Scientist: The target is a bacterial thioredoxin domain-containing protein, with this sequence: MNLKKAPELITSEWVNGDDVPPTLEGLSGRVILLECFQMLCPGCVSHALPQARRADLAFRDKGLVVLGLHSVFEHHEAQGHRAALAAFMHENRITFPVAIDAPATTGFIPQTMTRYGMQGTPTTLLIDAGGHIRMQRFGSITDLELGVAIGSLLNEAGEPAAPTTP

The starting minibinder has this sequence: DENRFVMVLYARDEDGTLYEVRVAKGPDVVVVPLEALDKYGERHDSTMFIQLEPDFDVNDDSMLELLAKPLGKEMVPITEAEFN

Computed backbone of the complex, before any changes:
Amino acid sequence: MNLKKAPELITSEWVNGDDVPPTLEGLSGRVILLECFQMLCPGCVSHALPQARRADLAFRDKGLVVLGLHSVFEHHEAQGHRAALAAFMHENRITFPVAIDAPATTGFIPQTMTRYGMQGTPTTLLIDAGGHIRMQRFGSITDLELGVAIGSLLNEAGEPAAPTTP
Amino acid sequence: DENRFVMVLYARDEDGTLYEVRVAKGPDVVVVPLEALDKYGERHDSTMFIQLEPDFDVNDDSMLELLAKPLGKEMVPITEAEFN
């Protein structure tokens, strides 16, 4: 049982967020799907973001919160700005909150991506209701695998902790 | 200052997934767009980054070795024709 507590996100801005930006601590009790992407990443556009949208639609009323993280590590001039992200989200029908990963203070890899040890985009995380990382997958995930994982974590969140006596 | 593709290589992992790997070398980091074709014929695209030691020589064998660890896969080279 080596569950890792998810570090808080380090963000510079949010699009489609509430007046108070979401935090992982503030979302305690909810299962979180975090989709780390770049708008110019072809796999993010063709597969991961549409998948996150389907998961949001299918599970938002069952306790899932979907968040995006725009973690720019290439083509900074073309994709690193809030206005570009907002336009991209509008054209791609992305309505869940998306944060801009805080840019690196040195180097090219933004701060949340660095903190989580991510390897690139897309990266999909599932964080359970207790705030622990249960999945961190670089690359693609099938809808069946993702859906089973989400369903299992939502079931865990809905069950009271049973006493365990050896 | 923009990344430029310095090589393209092709590989297969132990699950039968085929890869087209593009290597774009920057000053301190290599950006690696990956196109994967799984055994079911589905295409999956992703972009990886690898921070390199200053003297690292970028070639087919060194790049496959660097990719194997983060992907958690054993990879062997294949030809472009085998990918296509």

Every structure here is predicted, and each binding outcome is inferred from those models rather than measured.

What does R43Y/M48F do to the binder?

Colleague: It is predicted to weaken binding greatly. Binder Met48, on strand 4, rests against target Phe138, while binder Arg43 has no lasting contact. The mutant cannot be placed reliably on the target. A rigid ring may fit poorly where flexible methionine sits, though either substitution could be responsible.

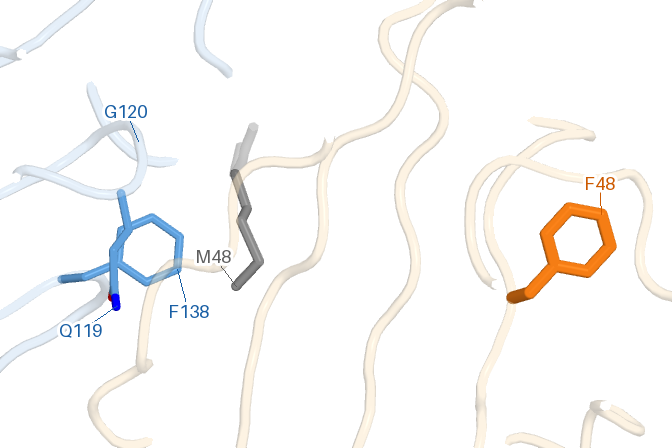
M48F is overlaid on the earlier pose near target Gln119 and Phe138, with the old side chain gray, the new one orange and target residues blue. Dashes in these pictures mark polar contacts in a single prediction; the text follows the consensus of the predictions, so the two can differ.

Scientist: What about T47M/F49L?

Colleague: That is computed to be highly unfavorable. Binder Thr47 and Phe49 hold strand 4 through backbone hydrogen bonds to target Thr121 and Gln119, and the ring lies against target Phe73, Ile109 and Met113. Leucine may cover that hydrophobic patch less well, but the mutant gives no dependable complex to check.

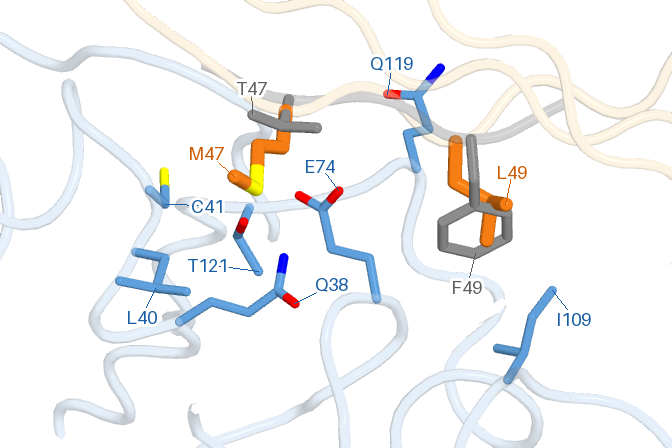
T47M/F49L is shown with target Cys41, Ile109, Gln119 and Thr121.

Scientist: How does V29G/H44F fare?

Colleague: Binding is predicted to weaken sharply. Binder Val29, on strand 3, only grazes target Phe108, while binder His44 hydrogen-bonds to target Ser140. Phenylalanine cannot make that side-chain bond, and glycine may loosen the strand. Both ideas are inferences, since the mutant's placement is uncertain.

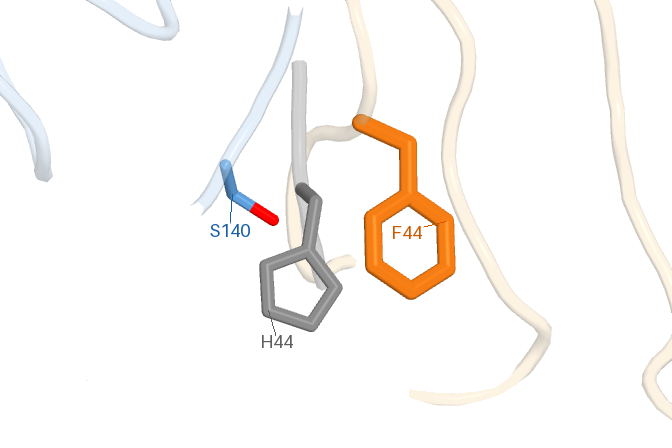
H44F is superimposed on the earlier pose beside target Ser140.

Scientist: And D45A/F49L?

Colleague: It is computed to be strongly unfavorable, with no settled binding mode. Binder Asp45 originally just brushes target Pro42, Gly43 and Pro122. Shrinking the well-surrounded binder Phe49 to leucine is again a suspect, but it again comes with another substitution.

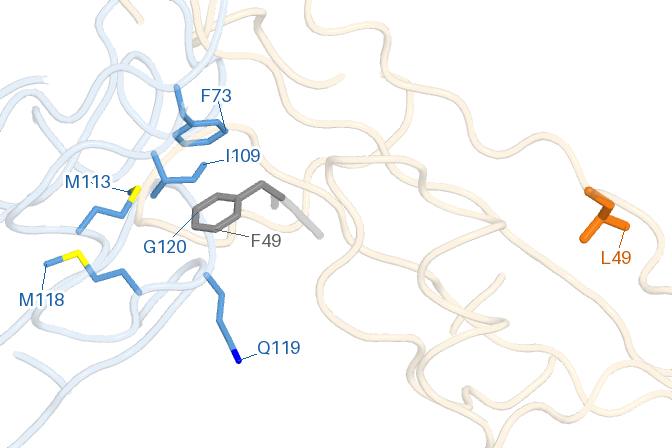
F49L is laid onto the earlier pose among target Phe73, Ile109 and Met113.

Scientist: What happens with T47R/V76T?

Colleague: Predicted binding is about unchanged, so the starting design remains the incumbent. Binder Arg47 keeps threonine's contact with target Phe73 and backbone bond to Thr121, and adds packing with target Cys41 and a salt bridge to Glu74. Binder position 76 stays out of steady contact. The cost of desolvating the charges and ordering a long side chain may offset the new contacts.

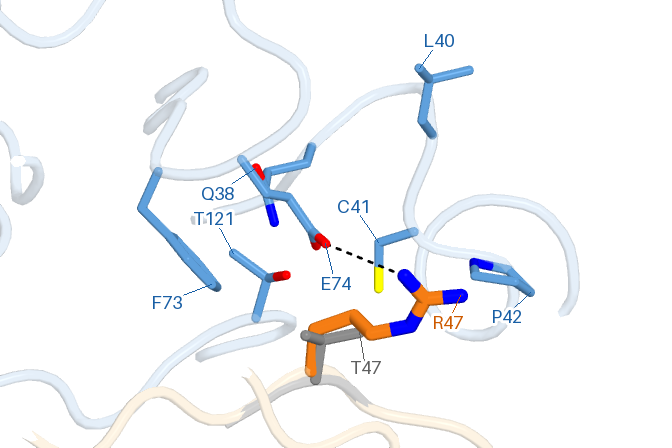
T47R appears with target Cys41, Phe73, Glu74 and Thr121.

Scientist: What is the outcome for L34Q/D45E?

Colleague: The pair is predicted to weaken binding severely, and no reliable complex emerges. Binder Leu34 lies against target Phe138, a ring that polar glutamine probably suits less well. Glutamate also lengthens the acidic side chain at binder position 45, and the effects cannot be separated.

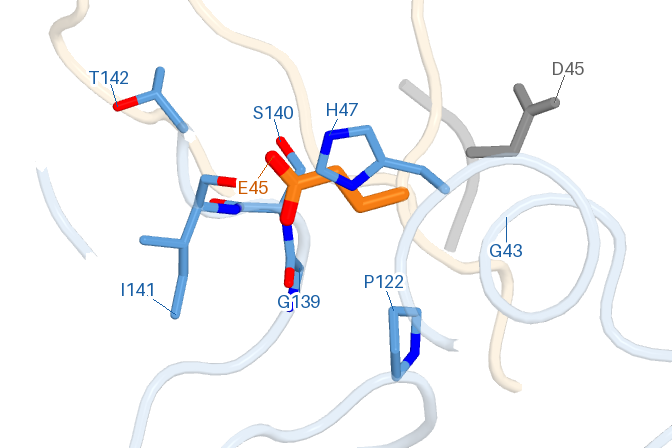
D45E is overlaid on the earlier pose near target Gly43, Pro122 and Ser140.

Scientist: How about H44L/F49T?

Colleague: This is computed to be very unfavorable, leaving the binder's placement unresolved. Leucine lacks histidine's ability to hydrogen-bond to target Ser140 through its side chain. Short, branched threonine may also fit poorly where the binder's ring meets target Phe73, Ile109 and Met113.

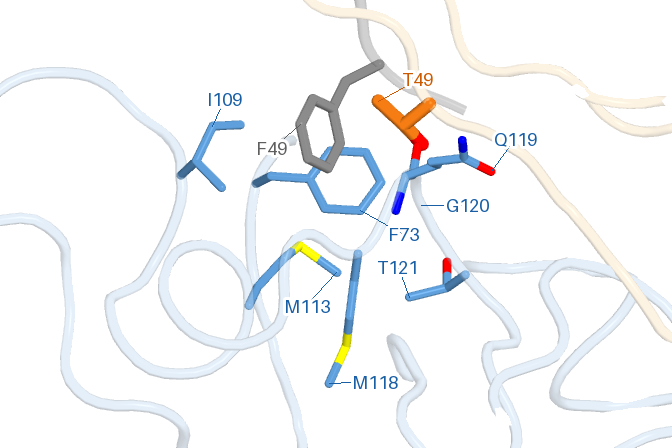
F49T is superimposed on the earlier pose with target Phe73, Ile109 and Met113.

Scientist: What does E2N/S46V give?

Colleague: It is predicted to weaken binding by a wide margin. Binder Glu2 sits in a loop without a persistent contact, whereas binder Ser46 touches target Phe138. Valine's extra bulk might crowd that spot, but the mutant's modelled position is too uncertain to tell.

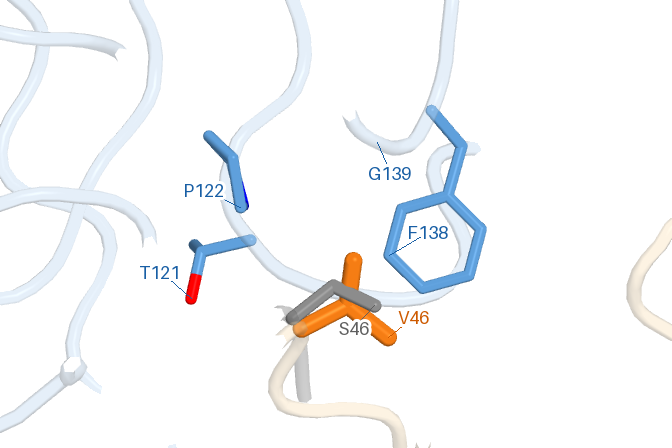
S46V is shown near target Thr121, Pro122 and Phe138.

Scientist: And V29Y/T47R?

Colleague: This mutant is predicted to strengthen binding and becomes the incumbent. Binder Tyr29 settles against target Phe108, which valine hardly reaches. Binder Arg47 retains the backbone bond to target Thr121, lies along Cys41, Pro42 and Phe73, and forms a salt bridge with Glu74. Elsewhere, binder Asp1 gains a hydrogen bond to the backbone of target His75, binder Phe49 reaches target Phe108, and binder Pro70 trades packing for a backbone hydrogen bond to target Gln119. Since T47R/V76T is neutral, the tyrosine plausibly matters, alone or together with arginine.

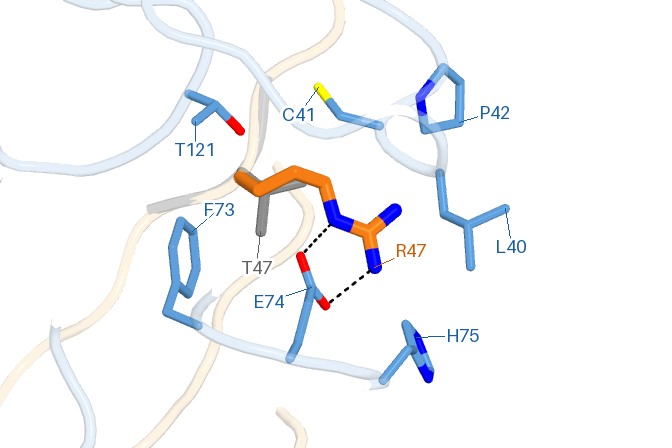
T47R is drawn with target Cys41, Pro42, Phe73 and Glu74.

Scientist: From that incumbent, what does D45E/R47F do?

Colleague: It is computed to be unfavorable. Binder Phe47 preserves the packing and backbone bond but loses the salt bridge to target Glu74. In this incumbent, binder Asp45 hydrogen-bonds to the backbone of target Gly43, whereas glutamate only skims that area. These polar losses may outweigh a new contact between binder Val31 and target Glu74.

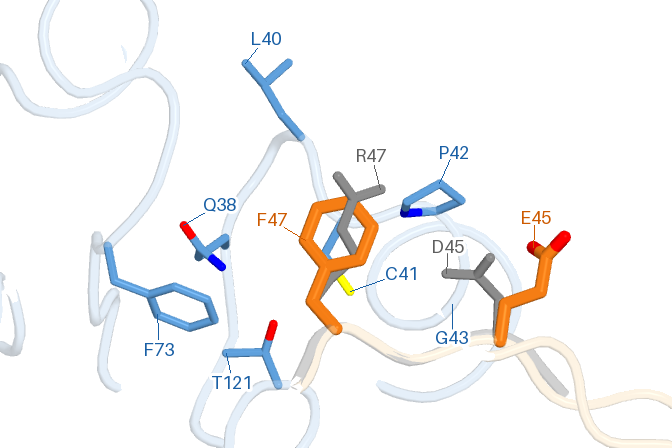
D45E/R47F appears beside target Cys41, Pro42, Gly43 and Phe73.

Scientist: How does F49Q/P70K turn out?

Colleague: It is computed to be favorable, and both substitutions carry forward. Binder Gln49 gives up contact with target Phe108 but still meets Phe73, Ile109 and Met113. It keeps the backbone bond to target Gln119 and adds a hydrogen bond to the backbone of Met118, so its amide may suit the patch's polar rim. On helix 1, binder Lys70 makes the same backbone bond to target Gln119 as proline. Neither substitution can take sole credit.

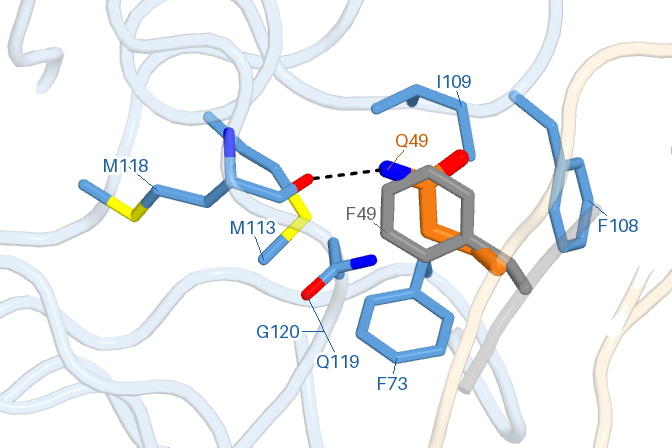
F49Q is shown among target Phe73, Ile109, Met113, Met118 and Gln119.

Scientist: What about D1A/H44Q?

Colleague: It is computed to be roughly neutral, and the incumbent stays. Alanine loses the hydrogen bonds from binder Asp1 to the backbone of target His75 and His76. Binder Gln44 keeps the hydrogen bond to target Ser140 and also engages its backbone, while binder Asp45 gains a backbone bond to target Gly43. The gains and losses may cancel.

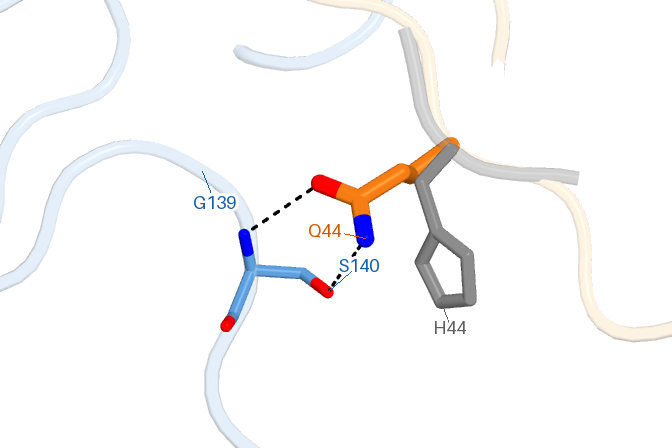
H44Q is drawn beside target Gly139 and Ser140.

Scientist: And M48L/Q49F?

Colleague: Predicted binding hardly moves, so neither is kept. Binder Leu48 touches target Gln119 and Phe138 just as methionine does. Restoring binder Phe49 regains target Phe108 but drops the Met113 contact and the hydrogen bond to Met118. This cautions against attributing the earlier gain to glutamine alone.

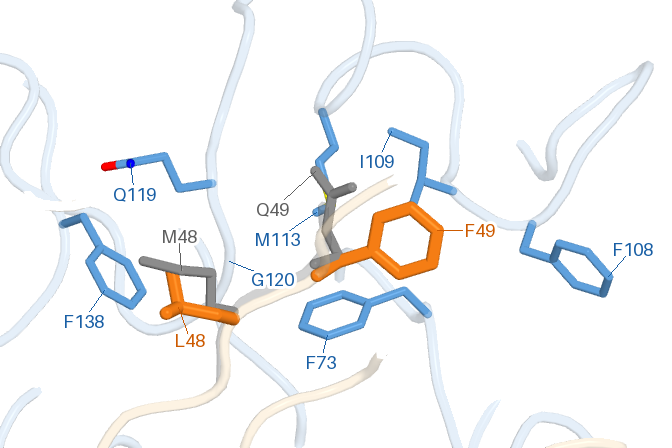
M48L/Q49F appears with target Phe73, Phe108, Ile109 and Phe138.

Scientist: What comes of R47M/L71R?

Colleague: The mutant is predicted to weaken binding. Binder Met47 still lies against target Cys41 and Phe73 and touches Glu74, but it cannot form the salt bridge. Binder Arg71 keeps leucine's contact with target Phe138 while bringing a charge to a hydrophobic spot. Either change could account for the loss.

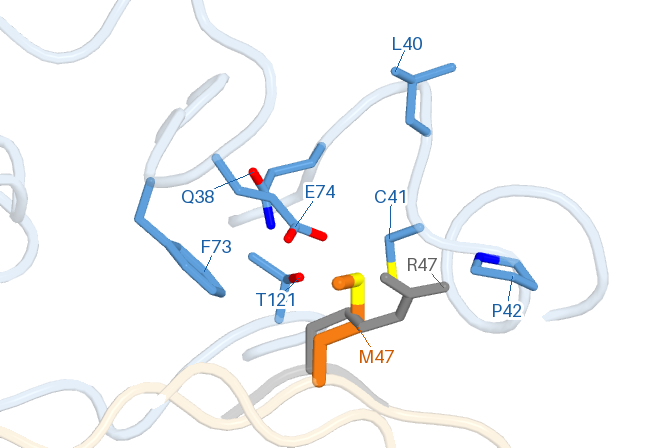
R47M is shown with target Cys41, Phe73, Glu74 and Thr121.

Scientist: How does M48F/A68S compare?

Colleague: It is computed to be highly unfavorable. Binder Phe48 still meets target Gln119 and Phe138, but binder Leu71 loses its hold on that same target ring. Binder position 68 has no stable contact either way. Both mutants containing M48F fare very poorly, which suggests that the added ring disrupts packing around target Phe138, though neither isolates it.

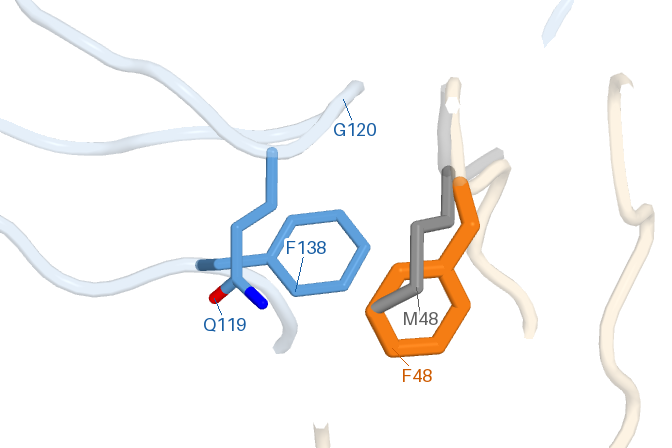
M48F is drawn near target Gln119, Gly120 and Phe138.

Scientist: What does D45Y/R47H do?

Colleague: Binding is predicted to stay about level, leaving the incumbent in place. Binder Tyr45 rests on target Pro42, which aspartate only brushes. Binder His47 replaces the salt bridge to target Glu74 with a hydrogen bond, and retains the packing and backbone bond. A polar partner for that glutamate may be enough, unless tyrosine is masking a loss.

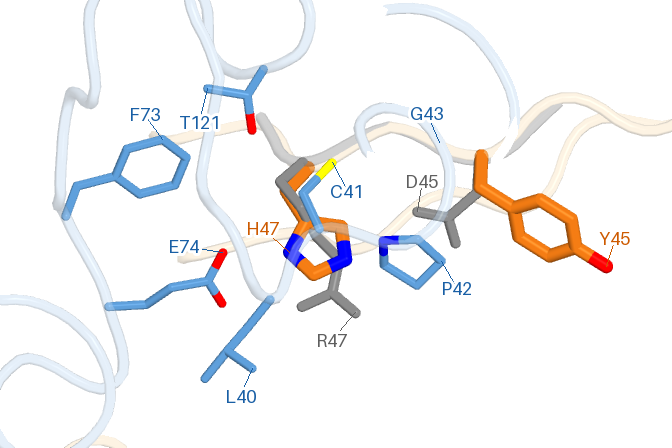
D45Y/R47H appears beside target Pro42, Phe73 and Glu74.

Scientist: And D45S/Q49P?

Colleague: The pair is predicted to strengthen binding and is carried forward. Binder Ser45, like aspartate, only grazes target Pro42, Gly43 and Pro122. Binder Pro49 sits against target Phe73, Phe108 and Ile109, but glutamine's hydrogen bonds to target Met118 and Gln119 disappear. Binder Asp1 also loses its hydrogen bonds, and binder Met48 leaves target Gln119. The contacts do not explain the gain. Proline might stiffen the strand in a suitable shape, or removing aspartate's charge might help.

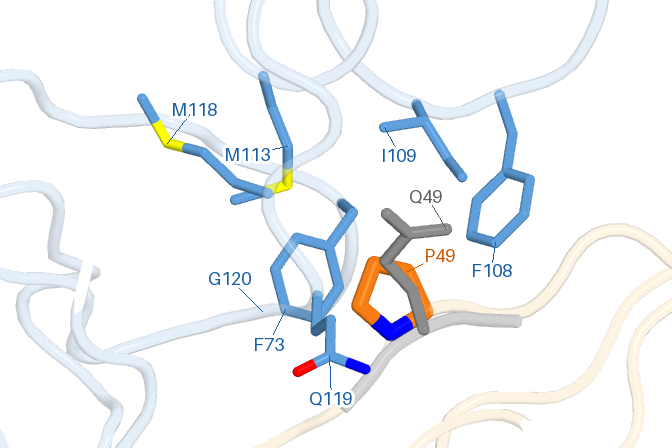
Q49P is shown among target Phe73, Phe108, Ile109 and Gln119.

Scientist: Which design is best overall?

Colleague: That latest incumbent, which differs from the start by V29Y/D45S/T47R/F49P/P70K. It is predicted to bind far more strongly than the starting design, with a confidently modelled interface. Its sequence is: DENRFVMVLYARDEDGTLYEVRVAKGPDYVVVPLEALDKYGERHSSRMPIQLEPDFDVNDDSMLELLAKKLGKEMVPITEAEFN

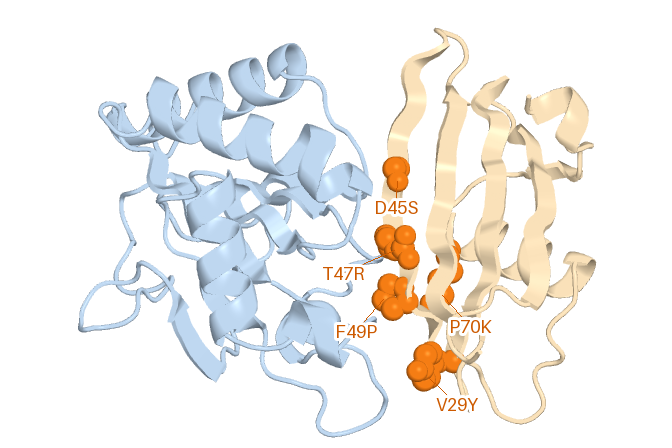
The whole final complex shows the target in pale blue and the binder in pale orange, with side chains that differ from the start as orange spheres.

Scientist: What does this target want from a binder?

Colleague: The predictions favor an interface built on binder strand 4, with position 47 bonded backbone to backbone with target Thr121. That position suits a side chain that lies along target Cys41 and Phe73 while offering a polar partner to Glu74, such as arginine or perhaps histidine. At binder position 44, they favor a hydrogen-bonding partner for target Ser140, either histidine or glutamine.

Hydrophobic patches supply much of the rest. Target Phe73, Phe108 and Ile109 take binder Pro49, although glutamine and phenylalanine are also accommodated. Nearby, binder Tyr29 and Gln51 cover target Phe108, and binder Val31 meets target Phe73 and Glu74. Around target Phe138, the models favor the binder's small Ser46, methionine or leucine at 48, and aliphatic Leu71, while neighboring Lys70 uses its backbone to bond to target Gln119.

The predictions argue against phenylalanine at binder position 48, nonpolar replacements at 44 or 47, leucine or threonine at 49, and glutamate at 45. They also cast doubt on glycine at 29, glutamine at 34, valine at 46 and arginine at 71. Because the substitutions all come in pairs, each single-position preference remains an inference.